# A nanobody against the PDZ domain of a Do-like protease

The target was the PDZ domain of the probable serine protease Do-like from Buchnera aphidicola subsp. Acyrthosiphon pisum.

Target sequence: KHNLNSENDYIGIEGVDLSDYIFNEQKVIKVDNVKPHTPASKIGFKKDDIILNVNQKLISNVDELKKFLHSKPKILVFNIKRG

Starting nanobody (VHH): QVQLQESGGGLVQPGGSLRLSCAASGFTFSDAYMSWVRQAPGEGREWVSVISPDGRDTYYVDSVKGRFTIARDNVKNTLYLLMDSLKSDDTAVYYCAKSPHRVILNPTLYWGQGTQVTVSS

The predicted pose of the binder on its target:
């Protein structure tokens, strides 16, 4: 059985590469890359964006984000730091 | 060109009410997710509320739940924020913002000039 999790890893924001990151001594998520012509690029994510929280939930690492996205929230608000 | 113009701000006492309006043009309003965002002096922009294009799905920051109501009129291309039980902590410039998608980045690139809400005793 092959890895089915890759098909659902970033539901709603497909096309990003994400990594666990530390910003101001807080565990956060960094956008490492945004593939062109994907939902992520159309939403407006850019390389080096820092995701501070999603729907006001502090999301400390990529695995937590994947779990939250898997619950398929109807609206997602990403609070980001750019630049 | 996207244009968003907020109005309805003012000076109110704690416990008071205001209705903010945002007139929208330059895009298909009924296709857009619309948000209210606020910025207090010396602070970053805080996302406050969002409403789906058809008005069926709404979401609020916890600090305003039960006090604020987001609404839209797709005939008049107008977004509203009904604010009740205002507190001094609600003092800020309020901006409406447009997103083409249910996934919203805060800050976004499309917002208006803002309207000042001041809640003072």
């Amino acid at each position: 059985k092959h890895n089915l999790n890759s098909e659902n890893d970033y539901i709603g924001i497909e096309g990003v590469d994400l990594s666990d990151y530390i910003f101001n001594e807080q565990k956060v998520i960094k956008v490492d890359n945004v593939k062109p012509h994907t939902p992520a690029s159309k939403i407006g994510f850019k390389k080096d964006d820092i995701i501070l929280n999603v729907n006001q939930k502090l999301i400390s690492n990529v695995d937590e984000l994947k779990k939250f996205l898997h619950s398929k929230p109807k609206i997602l608000v990403f609070n980001i730091k750019r630049g | 060109q996207v244009q968003l113009q907020e109005s309805g701000g003012g000076l109110v006492q704690p416990g008071g009410s205001l209705r903010l309006s945002c007139a929208a043009s330059g895009f298909t309003f009924s296709d857009a997710y619309m948000s209210w965002v606020r910025q207090a002096p010396g602070e970053g922009r805080e996302w406050v509320s969002v409403i789906s294009p058809d008005g069926r799905d709404t979401y609020y920051v916890d600090s305003v739940k039960g006090r604020f109501t987001i609404a839209r009129d797709n005939v008049k291309n107008t977004l509203y924020l009904l604010m009740d039980s205002l507190k001094s902590d609600d003092t800020a410039v309020y901006y409406c913002a447009k997103s083409p998608h249910r996934v919203i980045l805060n800050p976004t690139l499309y917002w208006g000039q803002g309207t000042q809400v001041t809640v003072s005793s």

The site centred on the target strand running from Leu76 to Ile80, flanked by helix residue Ile43 and loops bearing Asn55, Gln56, Lys74 and Ile75. The binder's CDR3 paired with this strand, while CDR1, CDR2 and the framework met the loops. Numbering is sequential along each chain, following no antibody scheme, and all edits were in the binder. The complexes were modelled and the binding outcomes predicted from them; neither was measured.

## Round 1: p.Asp57Glu and p.Asn106Glu

Carrying p.Asp57Glu and p.Asn106Glu, the binder was predicted to bind less well than the starting design, which remained the current lead. Binder residue 57 still touched target Lys74 but lost its salt bridge, and residue 106 lost its hydrogen bonds to target Phe78, Asn79 and Ile80. Either loss could have been responsible.

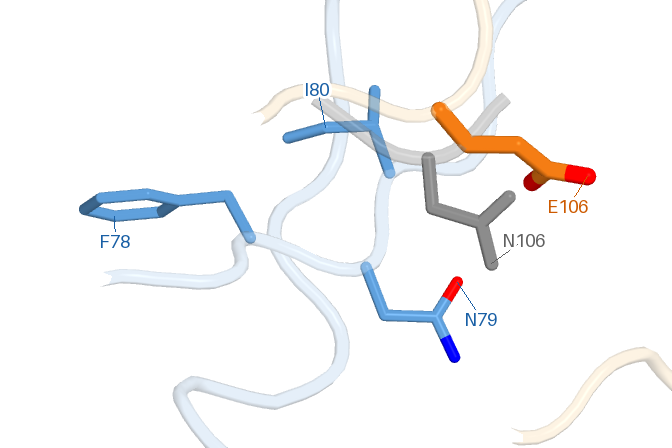
The p.Asn106Glu edit, with the old side chain gray, the new one orange, and target Phe78, Asn79 and Ile80 blue. The close-ups each come from a single predicted structure, whose polar contacts are dashed; the description keeps to bonds found in a majority of the models.

## Round 2: p.Leu105Gly

For this binder, p.Leu105Gly hindered predicted binding. The leucine had nestled among target Ile43, Gly44, Phe45, Phe78 and Ile80, a hydrophobic patch that glycine only grazed. Neighbouring binder Asn106 also lost hydrogen bonds, suggesting that the leucine both covered the patch and steadied the loop.

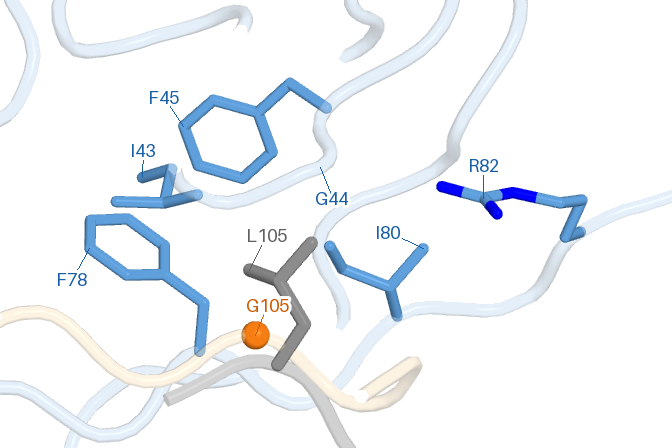
The p.Leu105Gly edit among target Ile43, Phe45, Phe78 and Ile80.

## Round 3: p.Arg102Thr and p.Asn106Leu

The computed verdict on p.Arg102Thr with p.Asn106Leu was greatly worsened binding. Backbone pairing with target Leu76 and Phe78 survived, but binder residue 102 lost its hydrogen bond to the backbone of target Pro73, and residue 106 its bonds to target Asn79 and Ile80. Leucine's nonpolar contact with target Val77 apparently could not compensate.

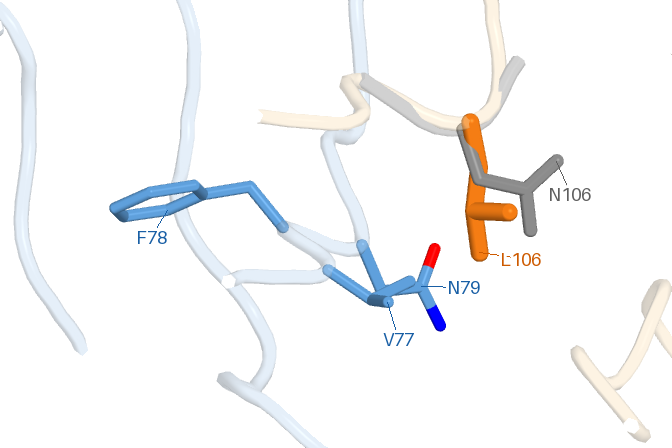
The p.Asn106Leu edit beside target Val77, Phe78 and Asn79.

## Round 4: p.Asp57Gly

With p.Asp57Gly, the modelled complex seemed more loosely bound. Removing the carboxylate abolished the salt bridge to target Lys74, and binder Asp62 also lost its hydrogen bond to target Gln56. This lone edit suggested that an acid facing the lysine was useful.

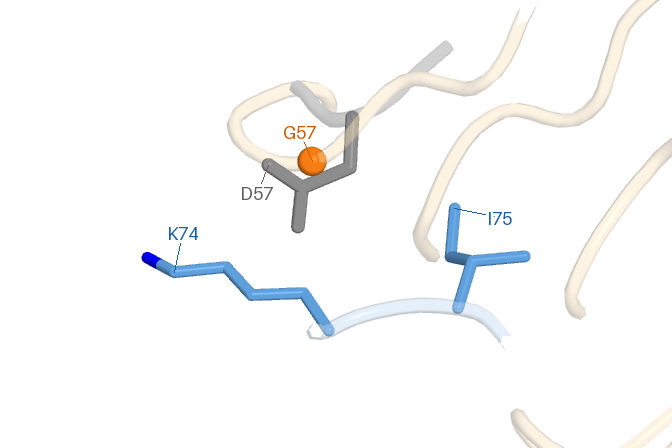
The p.Asp57Gly edit near target Lys74 and Ile75.

## Round 5: p.Asp57Ser and p.Arg102Leu

Carrying p.Asp57Ser and p.Arg102Leu, the binder was severely impaired in predicted binding relative to the current lead. The original side chains had bonded to target Lys74 and the Pro73 backbone, respectively. The variant could not be placed reliably on the target, so its contacts were unknown.

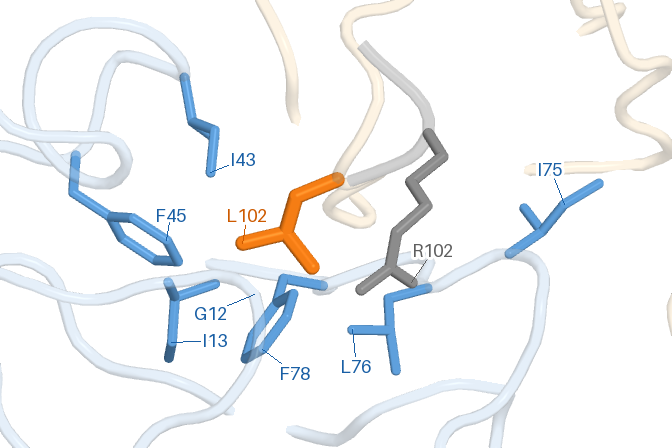
The p.Arg102Leu edit, laid onto the earlier design's pose, with target Ile13, Ile75 and Leu76.

## Round 6: p.Tyr33Asp and p.Tyr59Phe

Together, p.Tyr33Asp and p.Tyr59Phe greatly hindered predicted binding. The first replaced a ring resting on target Ile75 with a charge; the second removed the hydroxyl from a tyrosine that had hydrogen-bonded to the backbone of target Asn55. Both were plausible costs, but no trustworthy arrangement of the complex emerged.

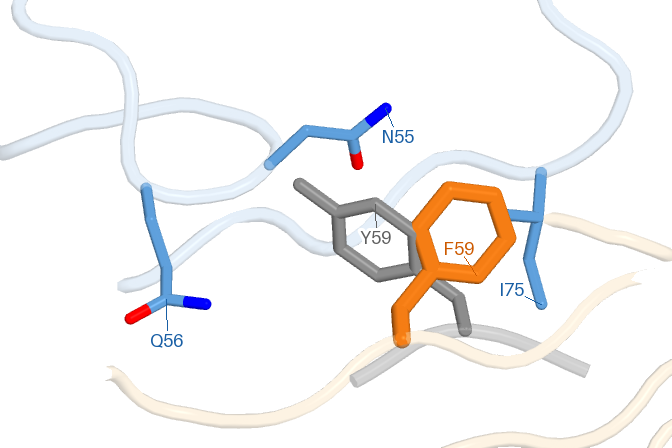
The p.Tyr59Phe edit with target Asn55, Gln56 and Ile75.

## Round 7: p.Tyr59Gln and p.His101Trp

The verdict on p.Tyr59Gln with p.His101Trp was much poorer predicted binding. Binder Gln59 stayed against target Asn55 without tyrosine's hydrogen bond. Binder Trp101 kept histidine's contact with target Ile43 and also reached Lys42, but the broader contact did not rescue the pair.

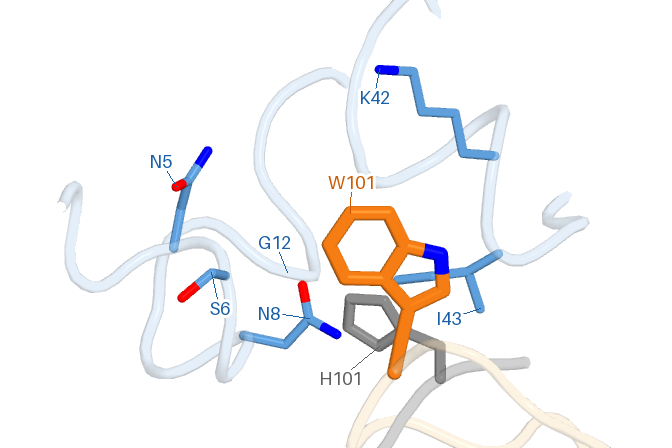
The p.His101Trp edit near target Gly12, Lys42 and Ile43.

## Round 8: p.Pro100Asp

With p.Pro100Asp, the modelled complex seemed more tightly bound, and this variant became the current lead. Neither residue made lasting contact with the target, so the effect was probably indirect, perhaps through freeing the CDR3 backbone from proline's ring. Contacts elsewhere shifted both ways: binder Trp47, for example, gained a backbone hydrogen bond to target Gln56 as binder Asp62 lost its own.

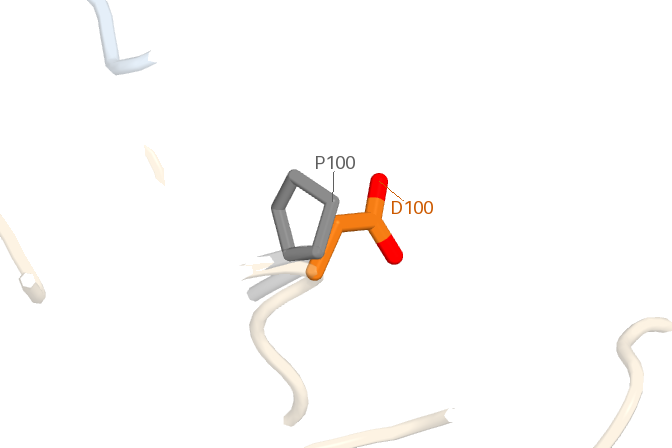
The p.Pro100Asp edit, with no target residue close enough to draw.

## Round 9: p.Asp31Asn and p.Thr108Asp

Carrying p.Asp31Asn and p.Thr108Asp, the binder was expected to bind far less well than the current lead. Binder residue 31 stayed off the interface, while Asp108 formed a salt bridge with target Arg82, which threonine had only brushed. However, binder Pro107 lost contact with that arginine and binder Trp47 lost its bond to target Gln56, possibly outweighing the gain.

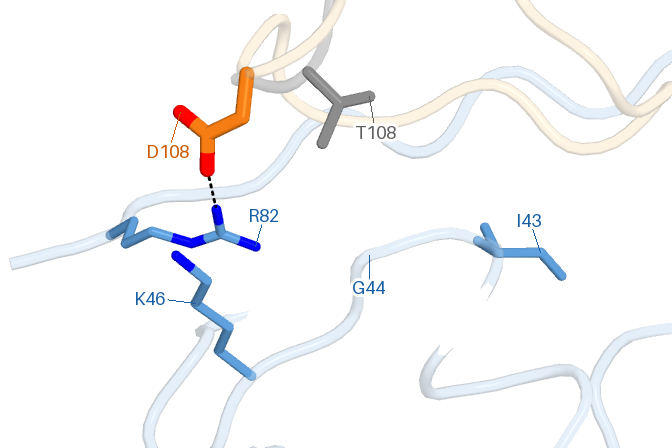
The p.Thr108Asp edit with target Ile43, Gly44, Lys46 and Arg82.

## Round 10: p.His101Ala

For this binder, p.His101Ala strongly hindered predicted binding. Histidine had leaned on target Ile43, whereas alanine made no persistent contact. The ring probably covered this edge of the hydrophobic patch in a way that a methyl group could not.

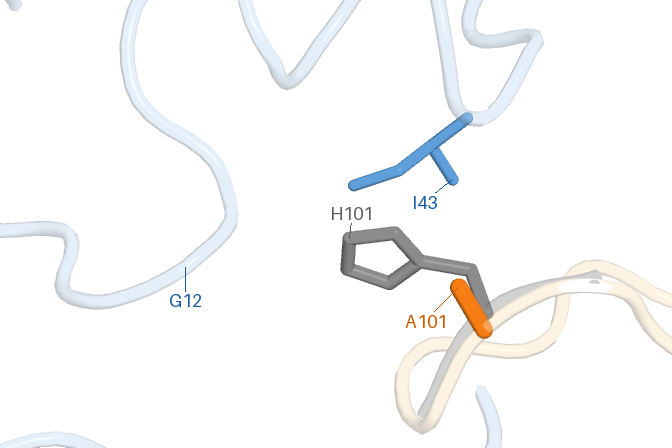
The p.His101Ala edit near target Gly12 and Ile43.

## Round 11: p.Ser52Ala and p.Pro107Met

The computed verdict on p.Ser52Ala with p.Pro107Met was improved binding, and both entered the current lead. Binder residue 52 still skimmed target Ile75, and Met107, like proline, lay against target Ile80 and Arg82. Flexible methionine may have fitted better, but the contacts neither explained the gain nor assigned it to either edit.

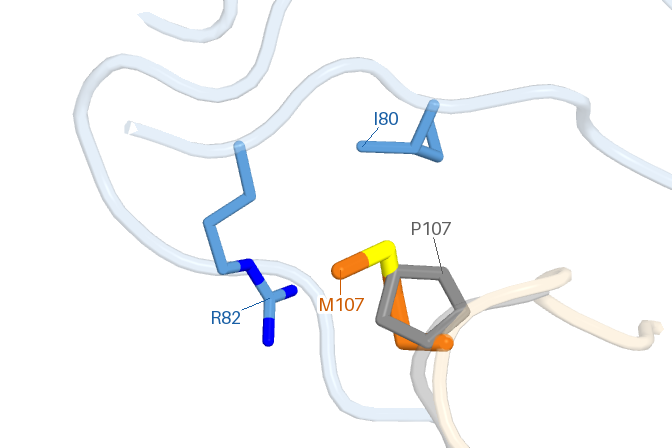
The p.Pro107Met edit against target Ile80 and Arg82.

## Round 12: p.Leu105Asn and p.Met107Gln

With p.Leu105Asn and p.Met107Gln, the modelled complex seemed far more loosely bound. Both new residues hydrogen-bonded to the target backbone, binder Asn105 at Ile43 and Gly44, and binder Gln107 at Ile80. Leucine's hydrophobic contacts vanished, however, and the new bonds probably could not repay that loss and the cost of stripping water from the amides.

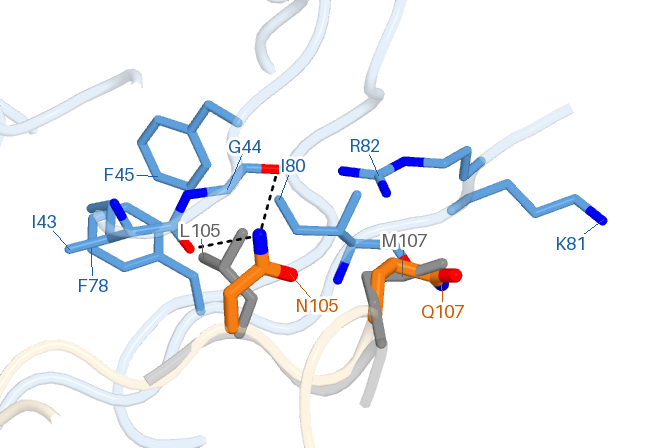
The p.Leu105Asn and p.Met107Gln edits with target Ile43, Gly44, Phe45, Phe78, Ile80 and Arg82.

## Round 13: p.Met107Thr and p.Leu109Val

Carrying p.Met107Thr and p.Leu109Val, the binder improved in predicted binding and became the current lead. Binder Thr107 kept the contacts with target Ile80 and Arg82 and added a hydrogen bond to the latter, while residue 109 remained off the interface. Elsewhere, binder Glu46 and Trp47 settled against target Gln56, and binder Asp57 regained its salt bridge to target Lys74. Threonine's hydroxyl may have helped, although neither edit was tested alone.

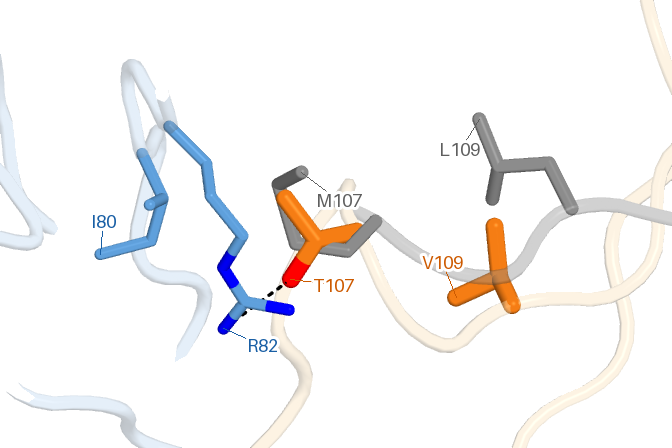
The p.Met107Thr and p.Leu109Val edits with target Ile80 and Arg82.

## Round 14: p.Thr58Arg and p.Asn106Gln

For this binder, p.Thr58Arg with p.Asn106Gln hindered predicted binding. Binder residue 58 remained only marginally in contact with target Ile75. The longer amide at 106 lost hydrogen bonds to target Phe78 and Asn79, suggesting that reach mattered, though the salt bridge to target Lys74 also disappeared.

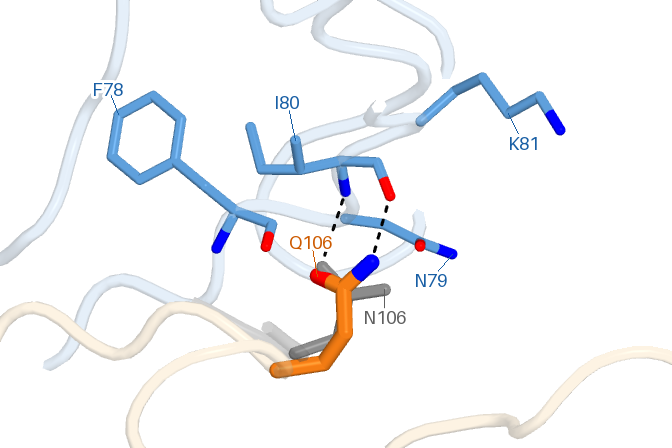
The p.Asn106Gln edit beside target Phe78, Asn79, Ile80 and Lys81.

## Round 15: p.Asn106Ala

The verdict on p.Asn106Ala was sharply worsened predicted binding. Asparagine had hydrogen-bonded to target Phe78, Asn79 and Ile80, whereas alanine scarcely reached Phe78. Framework contacts with target Gln56 were also lost, so the amide probably helped to seat the binder as a whole.

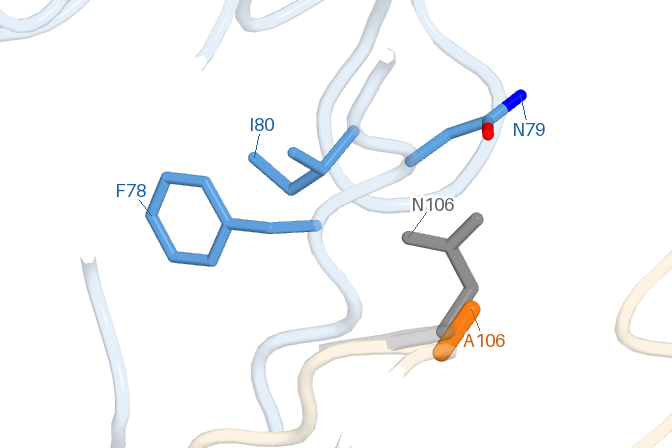
The p.Asn106Ala edit beside target Phe78, Asn79 and Ile80.

## Round 16: p.Asp57Glu and p.Asn106Ala

With p.Asp57Glu and p.Asn106Ala, the modelled complex seemed much more loosely bound than with the current lead. Binder Ala106 here retained backbone pairing with target Phe78, but lacked the bonds to Asn79 and Ile80. As in round 1, glutamate touched target Lys74 without a salt bridge, suggesting that charge alone was insufficient.

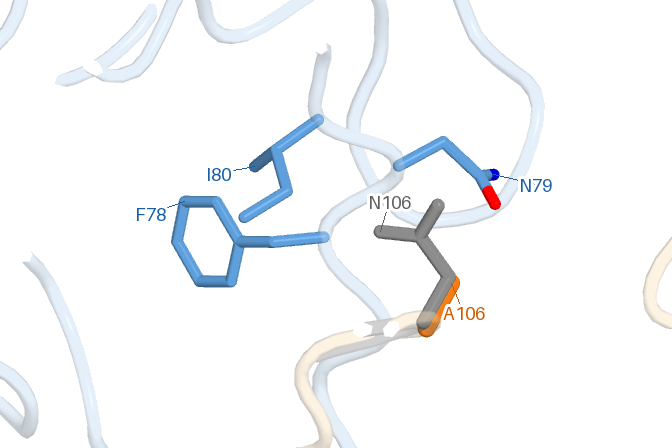
The p.Asn106Ala edit in the double variant, with target Phe78, Asn79 and Ile80.

## Round 17: p.Asp57Phe and p.Leu105Phe

Carrying p.Asp57Phe and p.Leu105Phe, the binder was impaired in predicted binding relative to the current lead. Binder Phe105 met the same hydrophobic patch as leucine, while Phe57 lay against target Lys74 without pairing with its charge. The lost salt bridge was a plausible cause, leaving the effect of a ring at 105 unresolved.

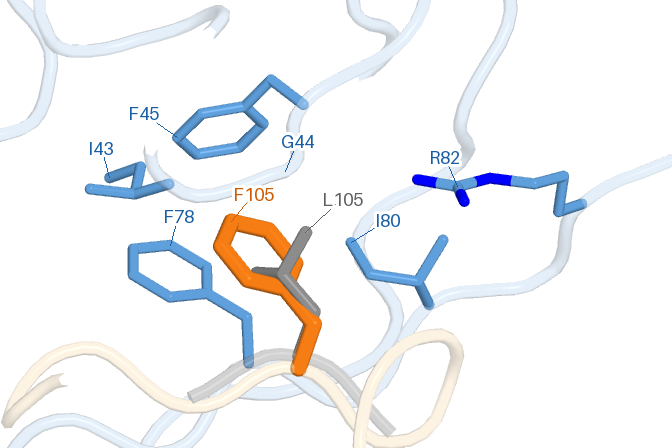
The p.Leu105Phe edit among target Ile43, Phe45, Phe78 and Ile80.

## The final design and the target's preferences

The best design came from round 13 and carried p.Ser52Ala, p.Pro100Asp, p.Pro107Thr and p.Leu109Val relative to the start. It was predicted to bind far better than the starting nanobody, with a confidently modelled interface.

Final sequence: QVQLQESGGGLVQPGGSLRLSCAASGFTFSDAYMSWVRQAPGEGREWVSVIAPDGRDTYYVDSVKGRFTIARDNVKNTLYLLMDSLKSDDTAVYYCAKSDHRVILNTTVYWGQGTQVTVSS

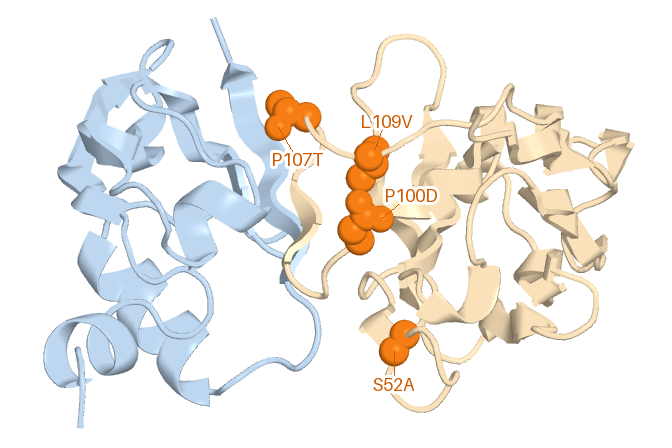
The final complex, with the target pale blue, the binder pale orange and the side chains that differ from the start as orange spheres.

The predictions favored a CDR3 whose backbone paired with target Leu76 and Phe78, with binder Val103 and Leu105 covering the adjacent hydrophobic patch and His101 resting on target Ile43. They preferred the short amide of asparagine at binder position 106, facing target Asn79 and Ile80, and the short acid aspartate at 57, facing target Lys74. Aspartate also fared better than proline at 100, outside the contact surface. Evidence from paired edits, and thus less certain, supported threonine at 107 beside target Arg82 and the retention of binder Tyr33, Tyr59 and Arg102.

The changes to avoid, by these predictions, were trimming away the side chains at 57, 101, 105 or 106 and, more tentatively, lengthening those at 57 or 106 or making 105 polar. New hydrogen bonds and salt bridges were not favored in variants that gave up established packing.